A surface made of short helices, strands and loops poses a mixed chemical problem. Its exposed aromatic and aliphatic groups offer something to bury, but the charged side chains and backbone amides among them need water or hydrogen-bonding partners. The target here was such a surface on a DUF1488 family protein from an unclassified Burkholderia, and the binder was an antibody Fv. All structures and outcomes below were computed, and although plausible, none has been verified by experiment.

Target sequence: MDRSSLVWAGVPHSSDGVVFQIQVGRGLQRFHIPRSILERAFDLERLASDARQIECFYEHLAPILAVARKARSIAKADTVSLKVADFVRTGSAWTGQDSWVVTR

Starting Fv: VH: EVQLVESGGGVVQPGGSLRLSCVASGFTLHIYPINWVRQAPGKGLEWVAFVLFVINEKYYAESVRGRFTISRDDSKNTVFLQMDSLRPEDTAIYYCAKENNDVSDSSYEVVLLHWGQGTLVTVSS VL: QSALTQPASVSGSPGQSITISCTGTSSDIIDGPPISWYRQHPGEAPKAIIFDASHRPSGISNRFSGSKFGNTASLTISGLQAEDEADYYCAAIVVGGRWLFGGGTKVTVL

Predicted structure:
């Protein structure tokens, strides 16, 4: 696991998921993982508190960082929002037809 | 209200040990990074260590790695800094600080916003 | 290893503006780490006065302003007052989640 690339993480005032910054190559990039992805991909309970969102983020840090590194943007966007389609369907915890997401 | 209170400082001989405590209130210790920062007399601030308990991640400055260890008391919302093999250059005021990692509409409040009052460690013969 | 370089001291007269520089070793600053500034009066704990290069925490006077350009962050104190005499530190949170402090700048009000 490559936890050493993470700089910081926090919950935005909107309470919509987690914003974080990681090293990508020689630079830093900010990302946003929406609450909906934490719910759909990582089994976060509905209406979870900010504390639960950040806990869920850290509990699944490795797959989230792996997706974030692939999803980086060369546009001048300060923050790249992750999407459900960015998650790899190779996870051993995923079963059934609706659990698989094709990496873009 | 966020508060941090350090204690456990004192005078020890070189090679001795001390255990510092940082008692936290007003926030969840489990998910927020807690940092130890020290300041030798007449010198600047030096980051020492941080802990993020939710993933059991602990990092130490090279100057203290192998000698200092962070732990917690789950029942008392308290972080400990165990300092072994103390050297004269470890003489400092030791602060614990809570990292504030909030995102607003236009800014990232990533800052050591809450500090304790500090506890003095003196390592001398 | 990365370092944050500050001048050792800066002085000014009451009512003037002064600027303290903080220069990192990294050349990529557009999406660089968040920069924060701390003021420390003698015998007191540091107090955060600027975060994310240019924003003030609640309760900090608007005489304090910050900016970032290139690989340099700057703290400006306008309308200098005797109470501004203190030590000032820049800091960055860096890869791995650790904090890096500048060496500090002593501000003297003449």

Heavy-chain residues are prefixed H: and light-chain residues L:, while target residues have no prefix. Numbering is sequential along each chain and follows no antibody scheme.

In the starting model, CDR-H3 and the light chain surrounded the strand residue Trp8, and CDR-H1 and CDR-H2 covered the helix bearing Glu55 and Tyr58. Each round mutated the best design so far, called the parent, and was compared with it.

## Round 1: L:Ile93

Mutating L:Ile93 to Tyr was predicted to destabilize the complex. This CDR-L3 isoleucine had rested against Val7 and Trp8, and the variant could not be placed reliably. A long, rigid phenol may have been too bulky for the space beside the strand. The starting design remained the parent.

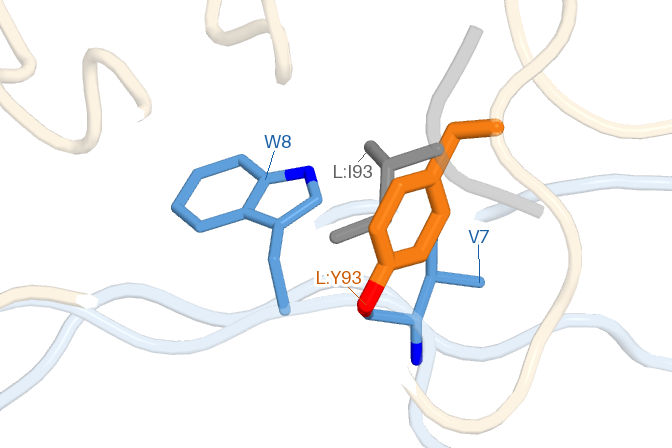
L:Ile93 to Tyr beside Val7 and Trp8, with the old side chain gray, the new one orange and target residues blue. Each close-up shows one of several predicted models, with close polar atoms joined by dashes; the discussion ignores those that don't recur across predictions.

## Round 2: H:Leu52 and H:Ser104

H:Leu52 to Pro, together with H:Ser104 to Phe, was strongly disfavored by the calculation and was dropped. The CDR-H2 leucine had lain against Tyr58, whereas the CDR-H3 serine only grazed His13. No dependable binding geometry emerged. Proline could have distorted CDR-H2, or phenylalanine could have crowded the interface, but the effects were not separable.

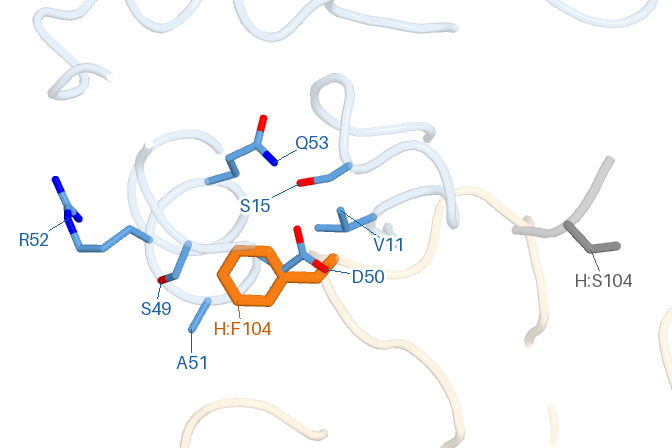
H:Ser104 to Phe, overlaid on the parent's pose, near Val11, Ser15 and the stretch from Ser49 to Gln53.

## Round 3: L:Ile93

L:Ile93 to Val was predicted to be neutral, and the parent was retained. Valine kept the contact with Val7 but no longer reached Trp8. Given the tyrosine result, this position appeared to accept a slightly smaller branched side chain more readily than a large ring.

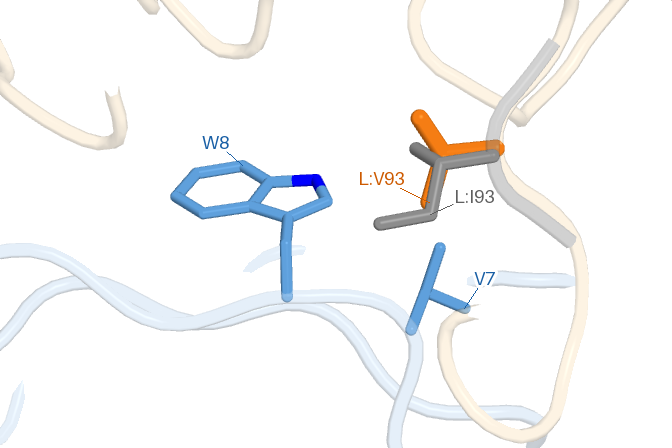
L:Ile93 to Val beside Val7 and Trp8.

## Round 4: L:Val95

The mutation of L:Val95 to Pro was predicted to stabilize the complex and gave a new parent. Valine had met Ser5 and Gln23, while proline lay against Val7 and Gln23. Its ring offered Val7 a compact nonpolar surface. It may also have stiffened CDR-L3 next to L:Gly96, which formed backbone hydrogen bonds with Ser4 and Leu6.

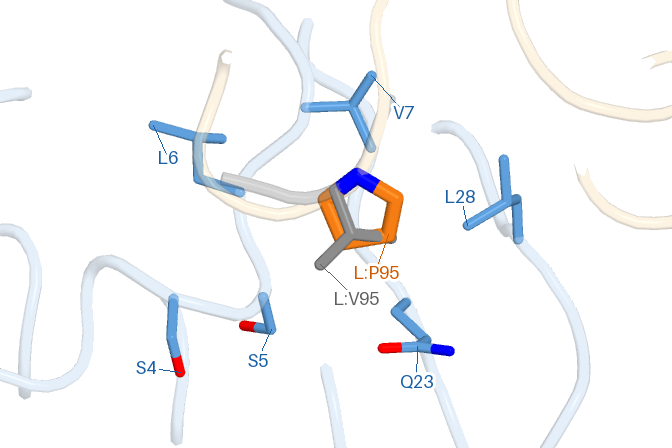
L:Val95 to Pro among Ser5, Val7, Gln23 and Leu28.

## Round 5: H:Ile55 and L:Pro33

The calculation disfavored H:Ile55 to Leu combined with L:Pro33 to Gly, so neither was kept. In CDR-H2, isoleucine had touched Met1, Arg3 and Tyr58, of which leucine retained only Tyr58. In CDR-L1, proline's contact with Leu28 gave way to glancing approaches to Gln21 and Leu28. Reduced packing at either site, or the added flexibility of glycine, could have been responsible.

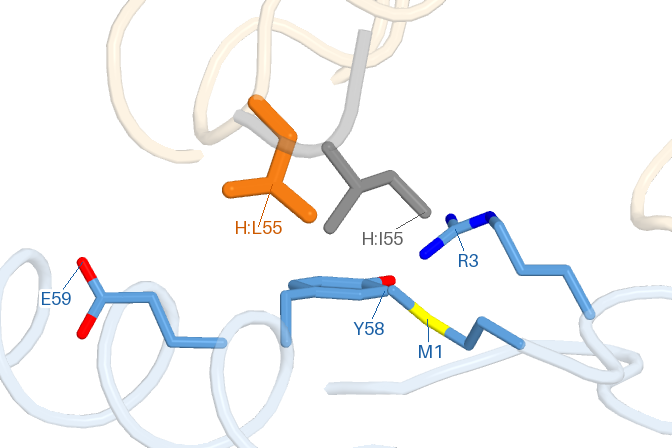
H:Ile55 to Leu near Met1, Arg3, Tyr58 and Glu59.

## Round 6: H:Ser104 and L:Pro95

Changing H:Ser104 to Gly and L:Pro95 to Asn was predicted to be strongly deleterious, and the parent stood. The variant's position on the target was uncertain. Serine had made little contact with His13, whereas proline had been seated against Val7 and Gln23. A polar, more flexible residue in place of the proline was therefore the likelier cause.

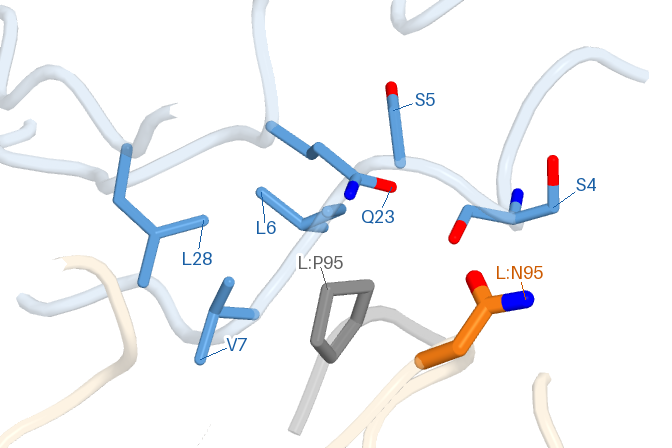
L:Pro95 to Asn, overlaid on the parent's pose, near Ser5, Val7 and Gln23.

## Round 7: H:Ile31 and H:Ser104

H:Ile31 to Val with H:Ser104 to Gly left predicted stability about unchanged and was not adopted. The shorter CDR-H1 side chain lost Ala51 but kept Ile54 and Glu55. Glycine skimmed His13 as serine had, and H:Tyr108 regained a hydrogen bond to Arg30 seen in the starting model. The tolerance of glycine here strengthened the suspicion that asparagine had caused the loss in round 6.

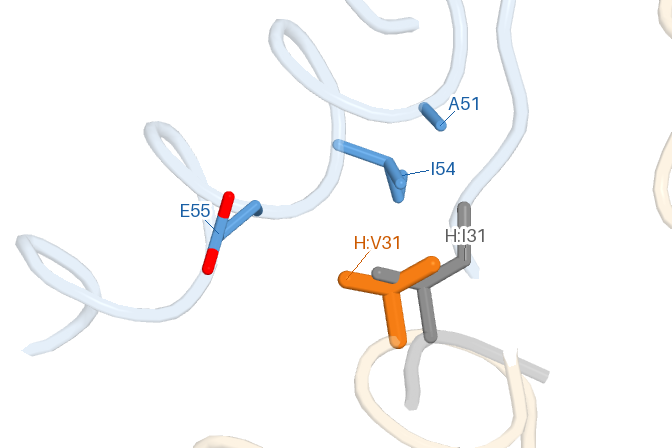
H:Ile31 to Val beside Ala51, Ile54 and Glu55.

## Round 8: H:Ile55 and L:Pro95

A large destabilization was predicted for H:Ile55 to Leu paired with L:Pro95 to Thr, and the pair was discarded. Both original residues had been well engaged, isoleucine with Met1, Arg3 and Tyr58 and proline with Val7 and Gln23. The variant had no trustworthy placement. The same leucine had allowed a defined complex in round 5, which cast suspicion on threonine or on the combination.

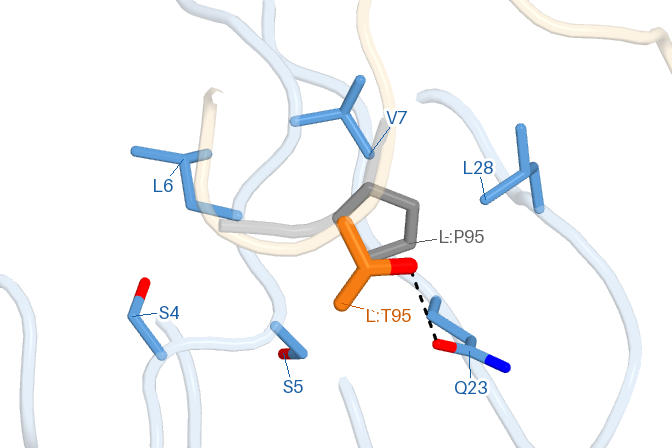
L:Pro95 to Thr near Ser5, Val7 and Gln23.

## Round 9: H:Asp102 and L:Pro95

H:Asp102 to Phe and L:Pro95 to Leu were together strongly disfavored, leaving the parent in place. The CDR-H3 aspartate had only brushed Val11 and His13, and the model could not settle on an arrangement for the variant. Added hydrophobic bulk apparently did not make up for the proline's fit against Val7 and Gln23, although phenylalanine may have done harm of its own.

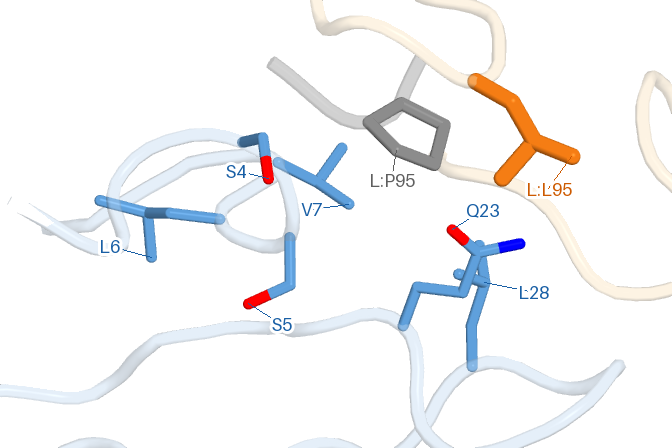
L:Pro95 to Leu, overlaid on the parent's pose, near Ser5, Val7 and Gln23.

## Round 10: H:Phe50 and H:Tyr108

Mutating H:Phe50 to Val and H:Tyr108 to Leu was predicted to destabilize the complex greatly, and both were set aside. The CDR-H2 phenylalanine had scarcely reached Arg3. The CDR-H3 tyrosine, however, had lain against Trp8, Val19 and Arg30 and hydrogen-bonded to Thr79. The variant's contacts could not be assigned, but leucine has neither a flat ring nor a hydroxyl. Shrinking H:Phe50 might also have disturbed the Fv itself.

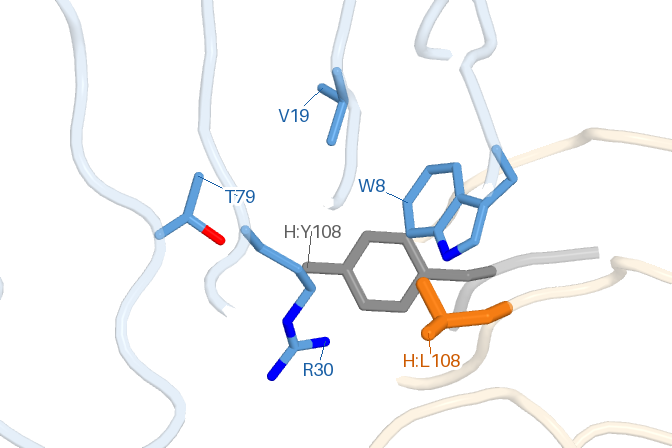
H:Tyr108 to Leu near Trp8, Val19, Arg30 and Thr79.

## Round 11: H:Tyr108 and L:Pro95

The combination of H:Tyr108 to Gln and L:Pro95 to Met was predicted to be deleterious and was not carried forward. The Fv took up a different pose, in which glutamine made only marginal contact with Arg26 and Gly27, and methionine with Trp8. Replacing two rings with flexible chains may have removed the shapes that held the original orientation.

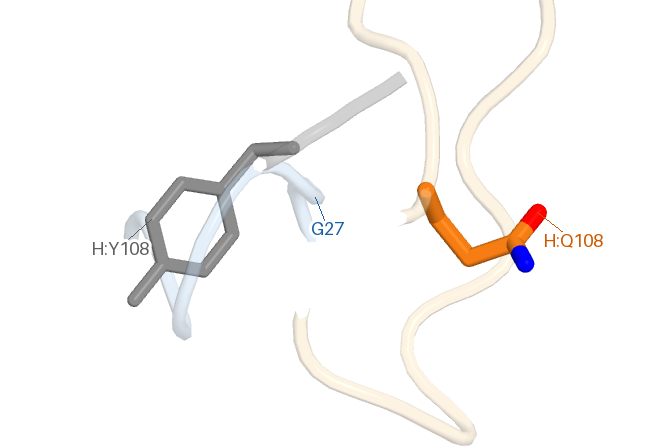
H:Tyr108 to Gln near Gly27, with the parent overlaid on the variant's pose.

## Round 12: H:Glu57 and L:Val94

The calculation favored H:Glu57 to Met with L:Val94 to Gln, and this variant became the parent. The CDR-H2 glutamate had formed a salt bridge with Arg3 in the starting model, but by now it merely grazed Met1. Methionine lay against Arg3, whose long side chain can accept nonpolar contact. In CDR-L3, glutamine stayed as loosely associated with Leu6 and Val7 as valine had been.

Nearby, H:Ile55 gained a backbone hydrogen bond to Arg3, and H:Tyr59 met Ser4. H:Val54 lost contact with Glu55, and H:Tyr108 with Val19. The pattern suggested a better fit at the target's N-terminus, though neither mutation was tested alone.

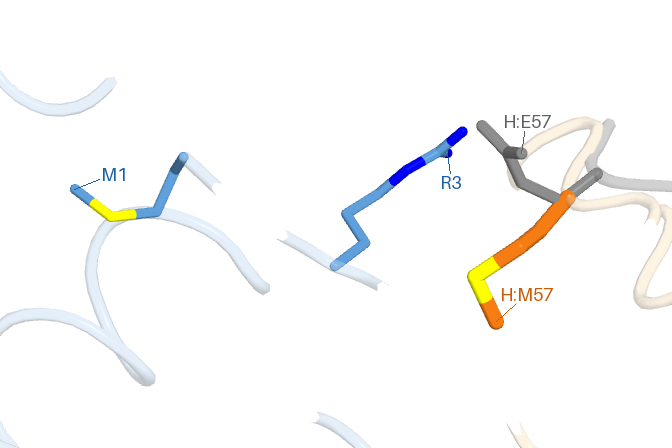
H:Glu57 to Met near Met1 and Arg3.

## Round 13: L:Ile30

L:Ile30 to Thr was neutral in the calculation, so isoleucine stayed. Neither side chain made persistent contact with the target, consistent with this CDR-L1 position contributing little in this parent.

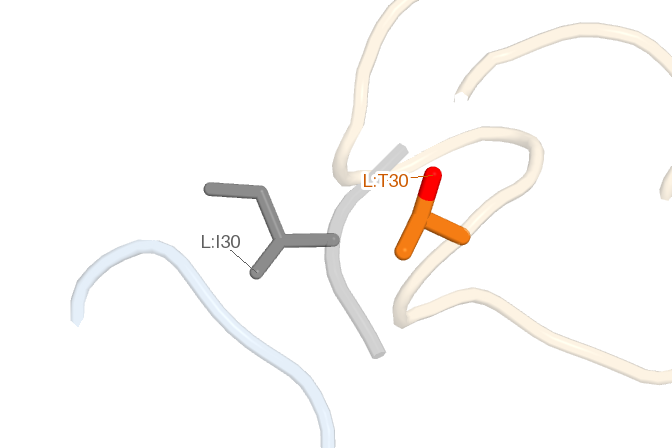
L:Ile30 to Thr, with the parent overlaid on the variant's pose and no target residue near enough to draw.

## Round 14: H:Ile55 and H:Val110

H:Ile55 to Gln plus H:Val110 to Leu was predicted to be highly deleterious, and the parent was kept. Isoleucine had covered Tyr58 while its backbone bonded to Arg3, and the CDR-H3 valine had adjoined Trp8. No reliable complex was obtained. A polar amide may have suited Tyr58 poorly, or the larger leucine may have crowded Trp8.

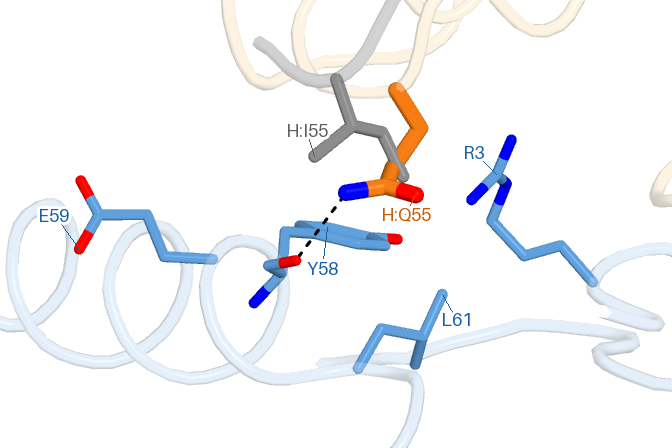
H:Ile55 to Gln near Arg3, Tyr58, Glu59 and Leu61.

## Round 15: L:Ile29 and L:Pro34

L:Ile29 to Leu and L:Pro34 to Leu were jointly predicted to be beneficial, and both entered the parent. In CDR-L1, position 29 had no lasting target contact before or after, and position 34 met Trp8 in both cases. Leucine might have covered the indole better than proline, but the unchanged contacts did not explain the gain.

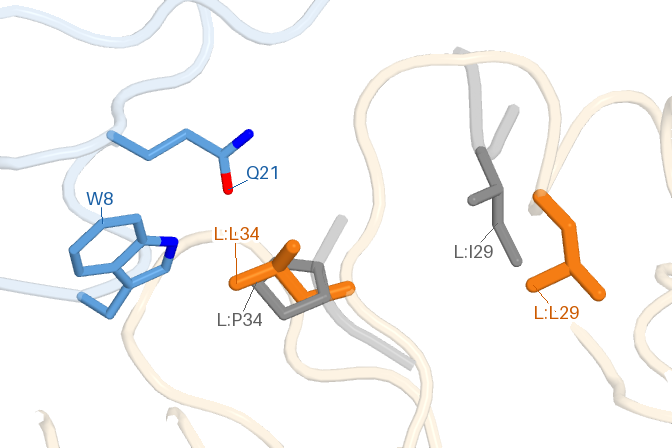
L:Pro34 to Leu and L:Ile29 to Leu, shown with Trp8 and Gln21.

## Round 16: H:Tyr32 and L:Pro33

Mutating H:Tyr32 to Thr and L:Pro33 to Ser was predicted to stabilize the complex, and both were carried forward. Neither residue at the CDR-H1 position engaged the target consistently. Serine loosened proline's contact with Leu28, but L:Ile30 now lay against Gly27 and Leu28. H:His30 lost its hydrogen bond to Glu55.

CDR-L1 may have resettled to bring its isoleucine into play. Removing this proline was not necessarily enough, since glycine here had been part of a disfavored pair in round 5.

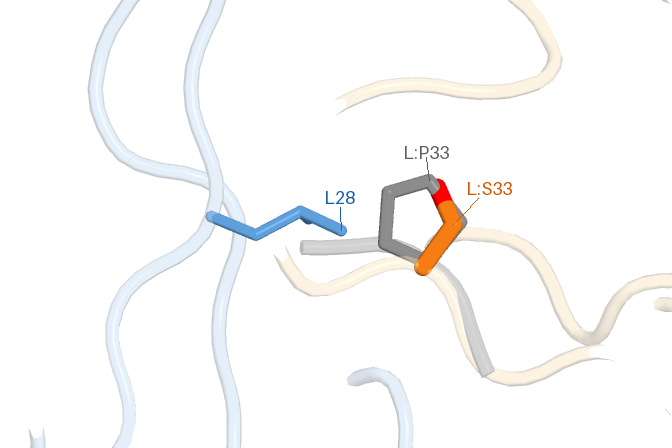
L:Pro33 to Ser beside Leu28.

## What the predictions favor

The design from round 16 was the best overall. It was strongly favored over the start and had a confidently modelled interface. It carried H:Thr32, H:Met57, L:Leu29, L:Ser33, L:Leu34, L:Gln94 and L:Pro95.

Final Fv: VH: EVQLVESGGGVVQPGGSLRLSCVASGFTLHITPINWVRQAPGKGLEWVAFVLFVINMKYYAESVRGRFTISRDDSKNTVFLQMDSLRPEDTAIYYCAKENNDVSDSSYEVVLLHWGQGTLVTVSS VL: QSALTQPASVSGSPGQSITISCTGTSSDLIDGSLISWYRQHPGEAPKAIIFDASHRPSGISNRFSGSKFGNTASLTISGLQAEDEADYYCAAIQPGGRWLFGGGTKVTVL

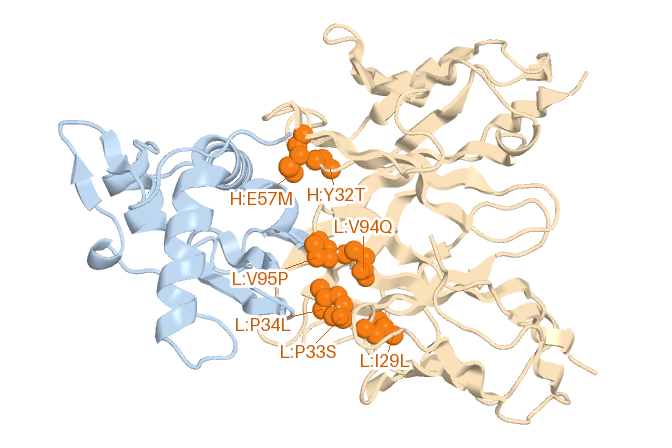
The final complex, with the target pale blue, the binder pale orange and side chains that differ from the start as orange spheres.

The predictions favored enclosing Trp8 with the aliphatic side chains of H:Val103, H:Val110, L:Leu34 and L:Ile93, together with H:Tyr108, whose ring and hydroxyl also engaged Arg30. Tyr58 was covered by the branched residues H:Leu52, H:Val54 and H:Ile55, with H:Ile31 further along the same helix. At the margins, the favored design set H:Met57 against Arg3 and L:Ile30 against Leu28.

Hydrogen bonds to the target's backbone complemented this packing: H:Asn101 to Ala9, H:Val103 to His13, L:Gly96 to Ser4 and Leu6, and L:Gly97 to Leu6. Beside these glycines, L:Pro95 was the only mutation favored in isolation.

The calculation argued against a large aromatic at L:93. It also disfavored every variant that replaced L:Pro95, H:Tyr108 or H:Ile55, although each of those carried a second mutation. Overall, it favored compact nonpolar side chains around the target's exposed rings, a tyrosine beside Arg30, and loops shaped to pair with the target's backbone.